# Fitting a minibinder to a head decoration protein

A proline in one strand of the target, the head decoration protein from Marinilactibacillus, lies at the middle of this site, where two helices of a 68-residue minibinder meet it. All structures and outcomes here are computed, with nothing measured in a lab.

Target: MNTTEFGTSKNVLYDGIYKAVPVTIDSENVTAVDGKKVMPAGTLIKGASASVFTDREQNVVATTGASGDIDGILLYDVDVTDGDAPGSCVYHATVWADKVEATISANVRSKLNQITFVQG

Starting binder: MTARELKDEFLRQQPQFREFLQGNTGDDEGFSEEELRENLKFAARILLRFASPEEKAAIQAFLAALEA

Predicted structure:
């Protein structure tokens, strides 16, 4: 069942005020569960080799965000079972900390400096 | 036509892309017209990478309208 705002299993946004950029989600390293490969909403994502804001056509991959660059948060679940797929990379928003698929470390807060994490 | 009007017209014809395009439109007050137009142009280019032959013509028309 879809959430109130998007067709995902959860809504990461605290409210409806956000900015995102379109990205291509890389399917190669997404773990299959019951024959499906899904990158879930709330995953921290980055460009595979450079920032998505400077090389907008590169694929994005998940990151734990413990170190290194982070470009944003995936807005909705993206099914990549059959290959790469389009997605939305949120870079400016207020988000629920407990909906993010990673620990909100100091690096995460530093690299996502346009995101406010609530409850967390 | 504004970028939102072009997007809405495109989605009437191609509703399968709604989640992607609406997810990248943001809220009504976030992007300026110019910012939204650029964001949707790039979204259309991504869609062309995945589109069926039947979908490509509509996406190309959408992209062309955004570029005008």
């Amino acid at each position: 069942m879809n959430t109130t705002e998007f067709g995902t299993s959860k809504n990461v946004l605290y409210d409806g005020i956000y900015k995102a950029v379109p990205v291509t989600i890389d399917s190669e390293n997404v773990t299959a569960v019951d024959g499906k490969k899904v990158m879930p909403a709330g995953t921290l994502i980055k460009g595979a080799s450079a920032s998505v804001f400077t090389d907008r056509e590169q694929n994005v991959v998940a990151t734990t965000g413990a170190s290194g660059d982070i470009d944003g948060i995936l807005l909705y679940d993206v099914d990549v079972t059959d290959g790469d797929a389009p997605g939305s990379c949120v870079y400016h928003a207020t988000v629920w900390a407990d909906k993010v698929e990673a620990t909100i470390s100091a690096n995460v807060r530093s690299k996502l400096n346009q995101i406010t994490f609530v409850q967390g | 036509m504004t970028a939102r009007e072009l997007k809405d017209e495109f989605l009437r014809q191609q509703p399968q892309f709604r989640e992607f395009l609406q997810g990248n439109t943001g809220d009504d007050e976030g992007f300026s017209e110019e910012e939204l137009r650029e964001n949707l142009k790039f979204a259309a280019r991504i869609l062309l990478r995945f589109a069926s032959p039947e979908e490509k013509a509509a996406i190309q028309a959408f992209l062309a309208a955004l570029e005008a």

Each mutant changes the binder and is compared with the parent sequence, the best design up to that point.

## Mutant 1

Binder Phe50, in helix 3, rests against target Thr24, Asp84, Ala85 and Pro86. What does F50W do?

It is predicted to weaken binding greatly. Tryptophan loses Ala85, and binder Ile46 loses Pro86, suggesting that the larger ring disturbs the local fit.

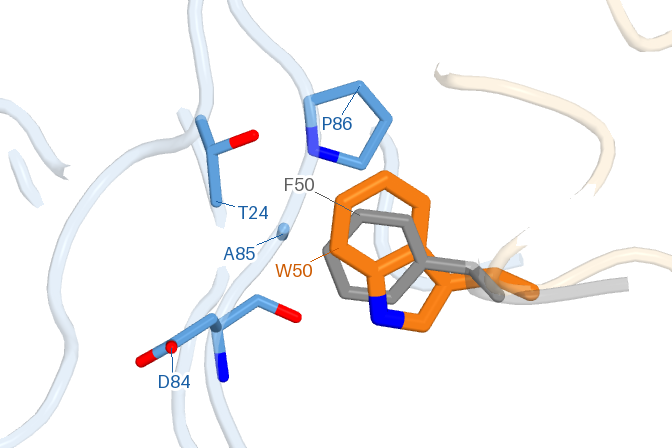
F50W beside Thr24, Asp84, Ala85 and Pro86, with the old side chain gray, the new one orange and target residues blue. The close-ups each come from a single predicted structure, whose polar contacts are dashed; some don't hold up in repeat predictions, and the text doesn't count them.

## Mutant 2

Binder Gly23, in helix 2, hydrogen-bonds through its backbone to target Tyr18, while Phe42, in helix 3, touches target Pro22, Arg56 and Glu57. How does G23A/F42H fare?

The pair is predicted to be harmless but is not kept. Alanine reaches target Phe6 and Tyr76, and histidine gives up Pro22 but hydrogen-bonds to Glu57. Gains and losses may cancel.

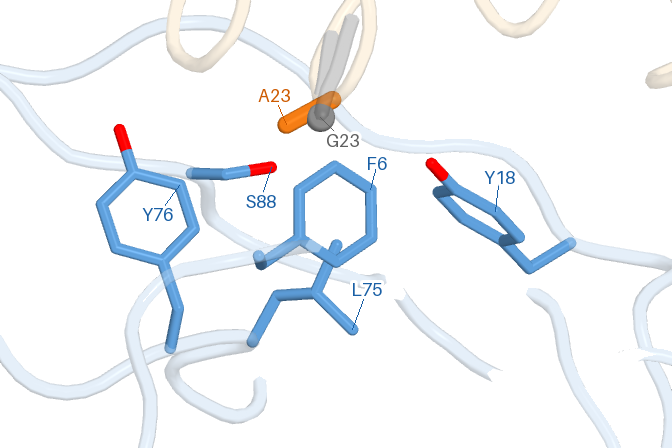
G23A with target Phe6, Tyr18, Leu75, Tyr76 and Ser88.

## Mutant 3

What happens when G23Q alone puts a long polar side chain on the glycine bonded to target Tyr18?

The predicted effect is strongly negative. Glutamine keeps that bond and meets target Leu75 and Tyr76, but binder Glu19 loses Tyr76 and Phe42 loses Pro22. The added bulk probably displaces the binder.

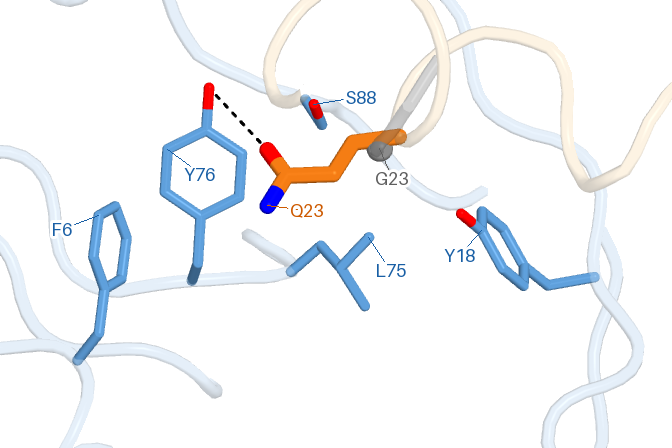
G23Q near target Tyr18, Leu75 and Tyr76.

## Mutant 4

G23I/F50K replaces both the glycine at target Tyr18 and the ring on target Pro86. What follows?

This mutant scores far below the parent sequence. The prediction cannot place it reliably on the target, so its contacts are unknown and neither change can be singled out.

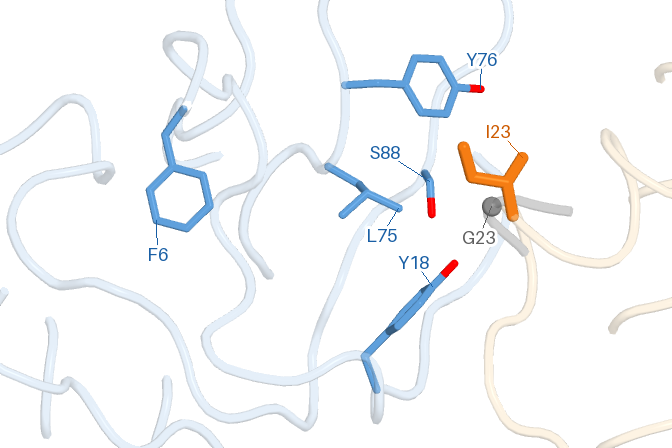
G23I with target Phe6, Tyr18 and Tyr76.

## Mutant 5

F42I swaps the ring touching target Pro22, Arg56 and Glu57 for a branched aliphatic side chain. How does it compare?

It is predicted to strengthen binding and becomes the parent sequence. Isoleucine keeps Pro22 and Arg56, while binder Arg45 takes over Glu57. Binder Glu35 gains a salt bridge to target Lys19, and Gly23 a backbone bond to target Ser88. The benefit may come from this wider adjustment.

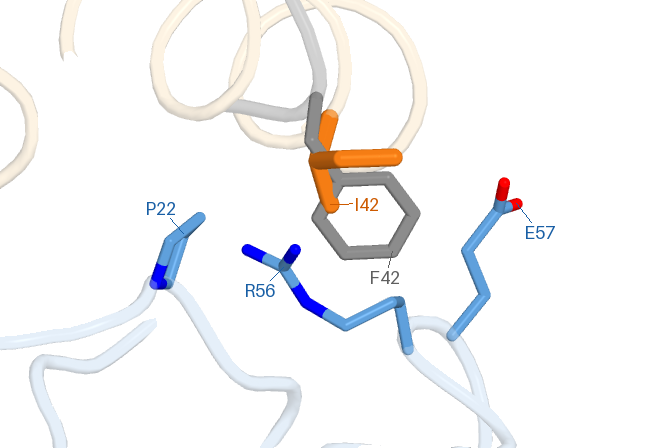
F42I among target Pro22, Arg56 and Glu57.

## Mutant 6

The backbone of binder Gly23 now bonds to target Tyr18 and Ser88. What is the effect of G23F?

The change is predicted to be very harmful. The ring reaches target Leu75, but the Ser88 bond disappears, binder Glu19 loses target Gly7 and Tyr76, and Gln22 loses Tyr18. As with glutamine, crowding seems likely.

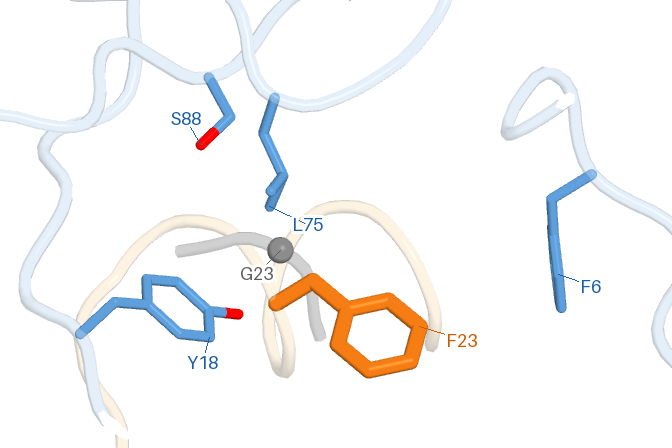
G23F near target Tyr18, Leu75 and Ser88.

## Mutant 7

Binder Gln22, in helix 2, makes a backbone hydrogen bond to target Tyr18; Glu38, in helix 3, has no lasting contact. What does Q22E/E38D do?

The predicted effect is positive, and both changes join the parent sequence. Glu22 keeps the bond, Asp38 forms a salt bridge with target Arg56, and binder Asp27 bonds to the Tyr18 backbone, although the Lys19 salt bridge and some hydrogen bonds go. The new charge pair is a plausible cause, but neither change is tested alone.

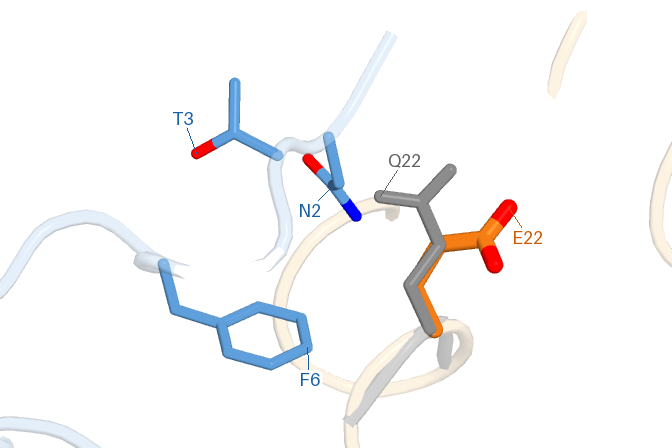
Q22E with target Asn2, Thr3 and Phe6.

## Mutant 8

Binder Asp27, in the loop between helices 2 and 3, touches target Ile17 and bonds to the Tyr18 backbone; Asp38 pairs with target Arg56. What about D27Y/D38Y?

The result is far inferior by the score. Tyr27 lies against Ile17 and Tyr18, with a backbone-to-backbone bond to the latter, and Tyr38 touches Arg56 without a salt bridge. Packing apparently cannot replace one or both carboxylates.

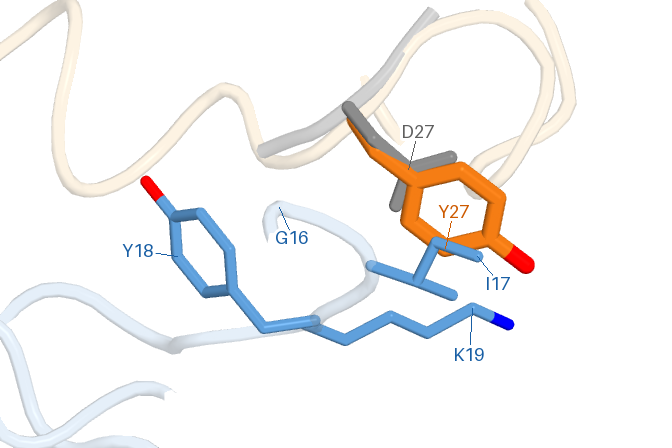
D27Y beside target Ile17, Tyr18 and Lys19.

## Mutant 9

Binder Glu19, in helix 2, touches target Phe6 and Tyr76 and bonds to the Gly7 backbone; Glu35, in helix 3, grazes target Lys19. How does E19S/E35D fare?

It scores level with the parent sequence, which stays. Serine keeps only Phe6 and Asp35 makes no persistent contact, so the lost interactions seem dispensable.

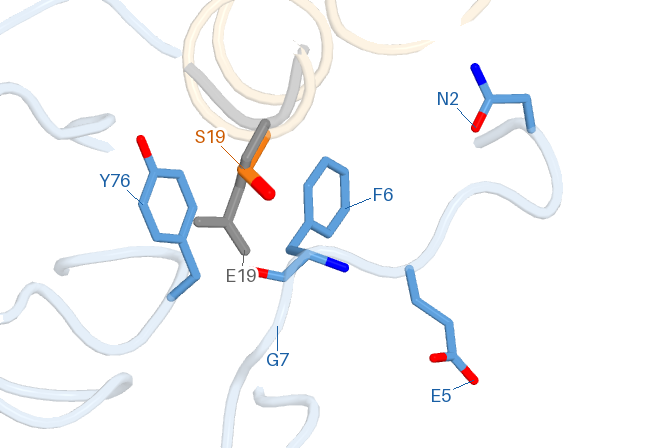
E19S near target Phe6, Gly7 and Tyr76.

## Mutant 10

Binder Ile42 sits against target Pro22 and Arg56. What happens with I42Y?

The predicted effect is neutral, and isoleucine stays. Tyrosine trades Pro22 for Glu57. A ring evidently fits here, so size alone cannot explain isoleucine's advantage over phenylalanine.

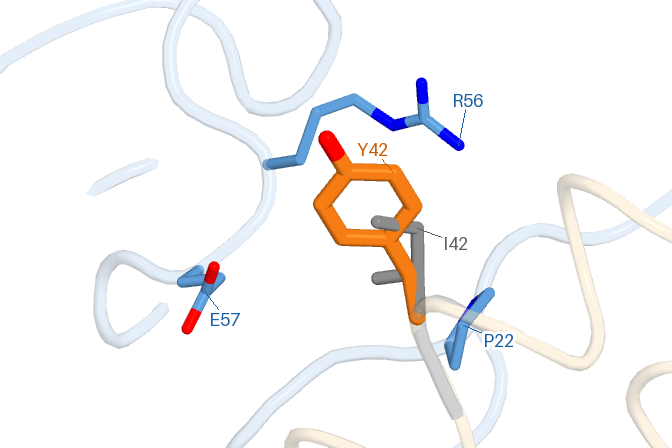
I42Y among target Pro22, Arg56 and Glu57.

## Mutant 11

In helix 3, binder Ile46 touches target Pro22 and Val23, and Arg49 hydrogen-bonds to target Thr24, Asn59 and the Glu57 backbone. What does I46Q/R49A do?

It is predicted to weaken binding. Glutamine keeps both neighbours, but alanine loses all of arginine's contacts. The missing bonds may be responsible, as may a polar amide on a nonpolar patch.

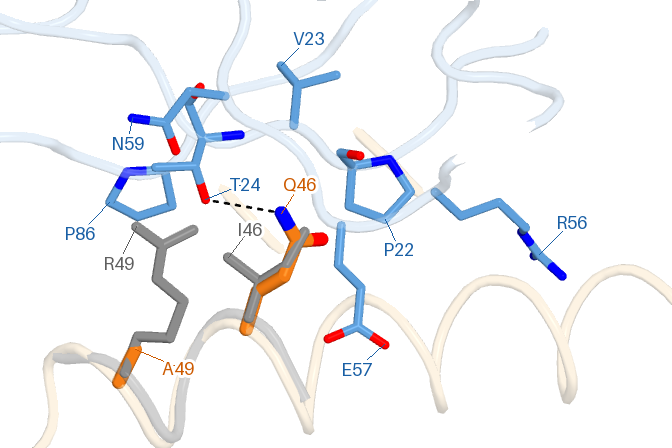
I46Q/R49A with target Pro22, Val23, Thr24, Glu57 and Asn59.

## Mutant 12

In the binder's loop, Gly26 brushes target Tyr18, while Asp27 holds that residue's backbone and touches Ile17. How does G26H/D27L compare?

It scores far below the parent sequence. Histidine meets Tyr18, but leucine contacts only target Gly16. Losing the aspartate's hydrogen bond may matter, though either change could be responsible.

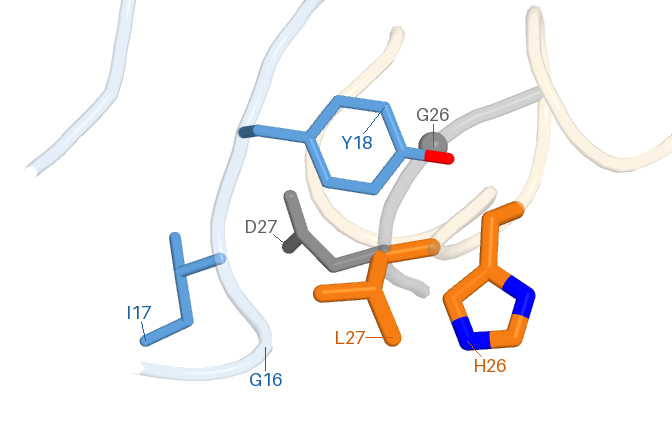
G26H/D27L beside target Gly16, Ile17 and Tyr18.

## Mutant 13

What does G26I do alone, at the glycine skimming target Tyr18?

The predicted effect is strongly negative. Isoleucine packs against Tyr18, but binder Asp27 loses both Ile17 and its hydrogen bond. The loop may need glycine's flexibility to position the aspartate.

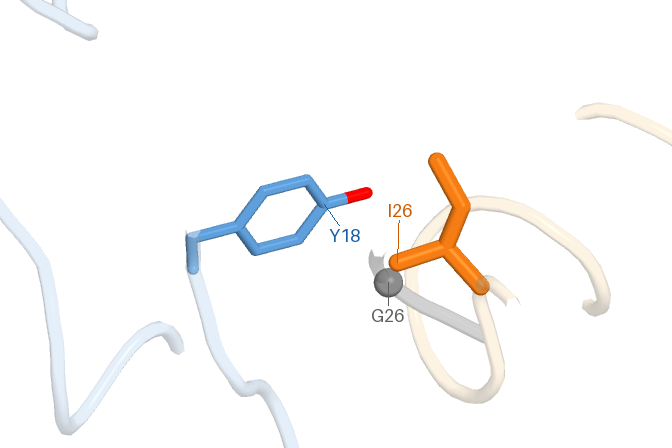
G26I next to target Tyr18.

## Mutant 14

E19I/F50H replaces the glutamate at target Phe6, Gly7 and Tyr76, and the ring over target Thr24 and residues 84 to 86. What is the outcome?

The pair is predicted to be harmless but is not adopted. Isoleucine keeps Phe6 and Tyr76 without the Gly7 bond. Histidine covers the same patch as phenylalanine and hydrogen-bonds to Thr24 and the Asp84 backbone, suggesting that a compact polar ring also fits.

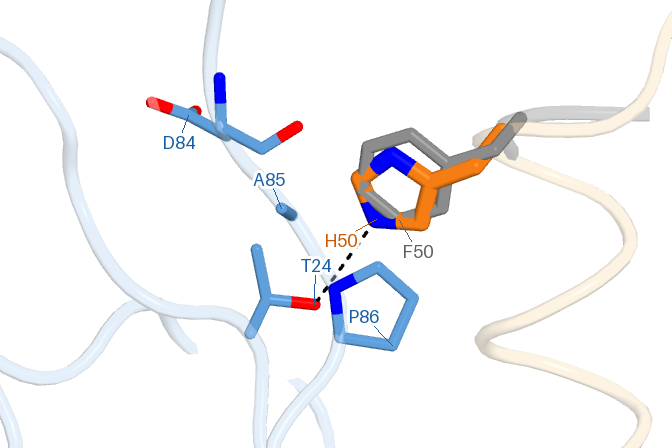
F50H with target Thr24, Asp84, Ala85 and Pro86.

## Mutant 15

G26L puts leucine, which branches farther from the backbone than isoleucine, at the glycine beside target Tyr18. How does it fare?

It is much inferior by the score. Leucine touches Tyr18, and binder Asp27 again loses its contacts. The problem seems to be bulk or the loss of glycine, wherever the branch lies.

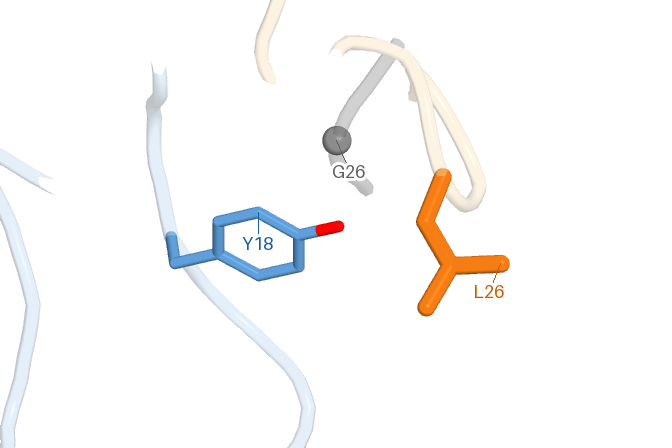
G26L next to target Tyr18.

## Mutant 16

Binder Phe20, in helix 2, lies on target Pro22, Pro86 and Gly87. What does F20Q do?

It is predicted to weaken binding sharply. Glutamine keeps Pro86 and reaches target Met1 but loses Pro22 and Gly87, and binder Glu22 loses its bond to Tyr18. A flat nonpolar ring probably suits the prolines better than a flexible amide.

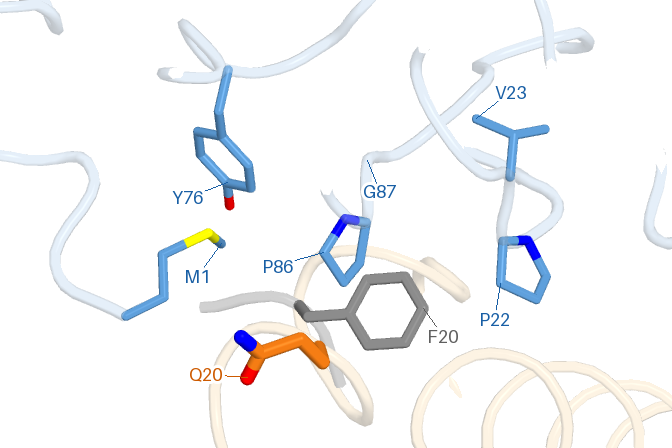
F20Q with target Met1, Pro22, Pro86 and Gly87.

## What this target wants from a binder

The best design carries Q22E/E38D/F42I and scores far above the start, with a confidently predicted interface.

Final binder: MTARELKDEFLRQQPQFREFLEGNTGDDEGFSEEELRDNLKIAARILLRFASPEEKAAIQAFLAALEA

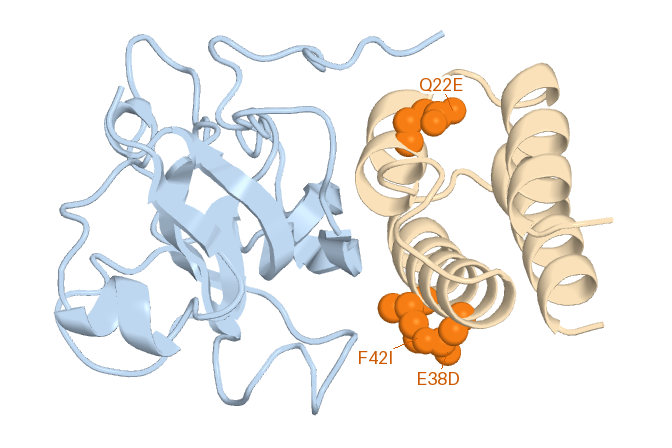
The final complex, with the target pale blue, the binder pale orange and side chains that differ from the start as orange spheres.

The predictions favor nonpolar cover for target Pro22 and Pro86, supplied by binder Phe20, Ile42, Ile46 and Phe50. Position 42 also accepts tyrosine. Position 50 appears to accept histidine, but tryptophan there is best avoided, as is glutamine at 20.

Around this core, they favor Asp27 at the target's Tyr18 backbone, Asp38 at target Arg56, and Arg49 at target Thr24, Glu57 and Asn59, although these three are only tested in paired changes. Binder positions 19 and 35 look tolerant.

Near target Tyr18, the predictions favor staying small: glycine or perhaps alanine at binder position 23, and glycine at 26. Larger side chains there can add contacts of their own while costing their neighbours theirs.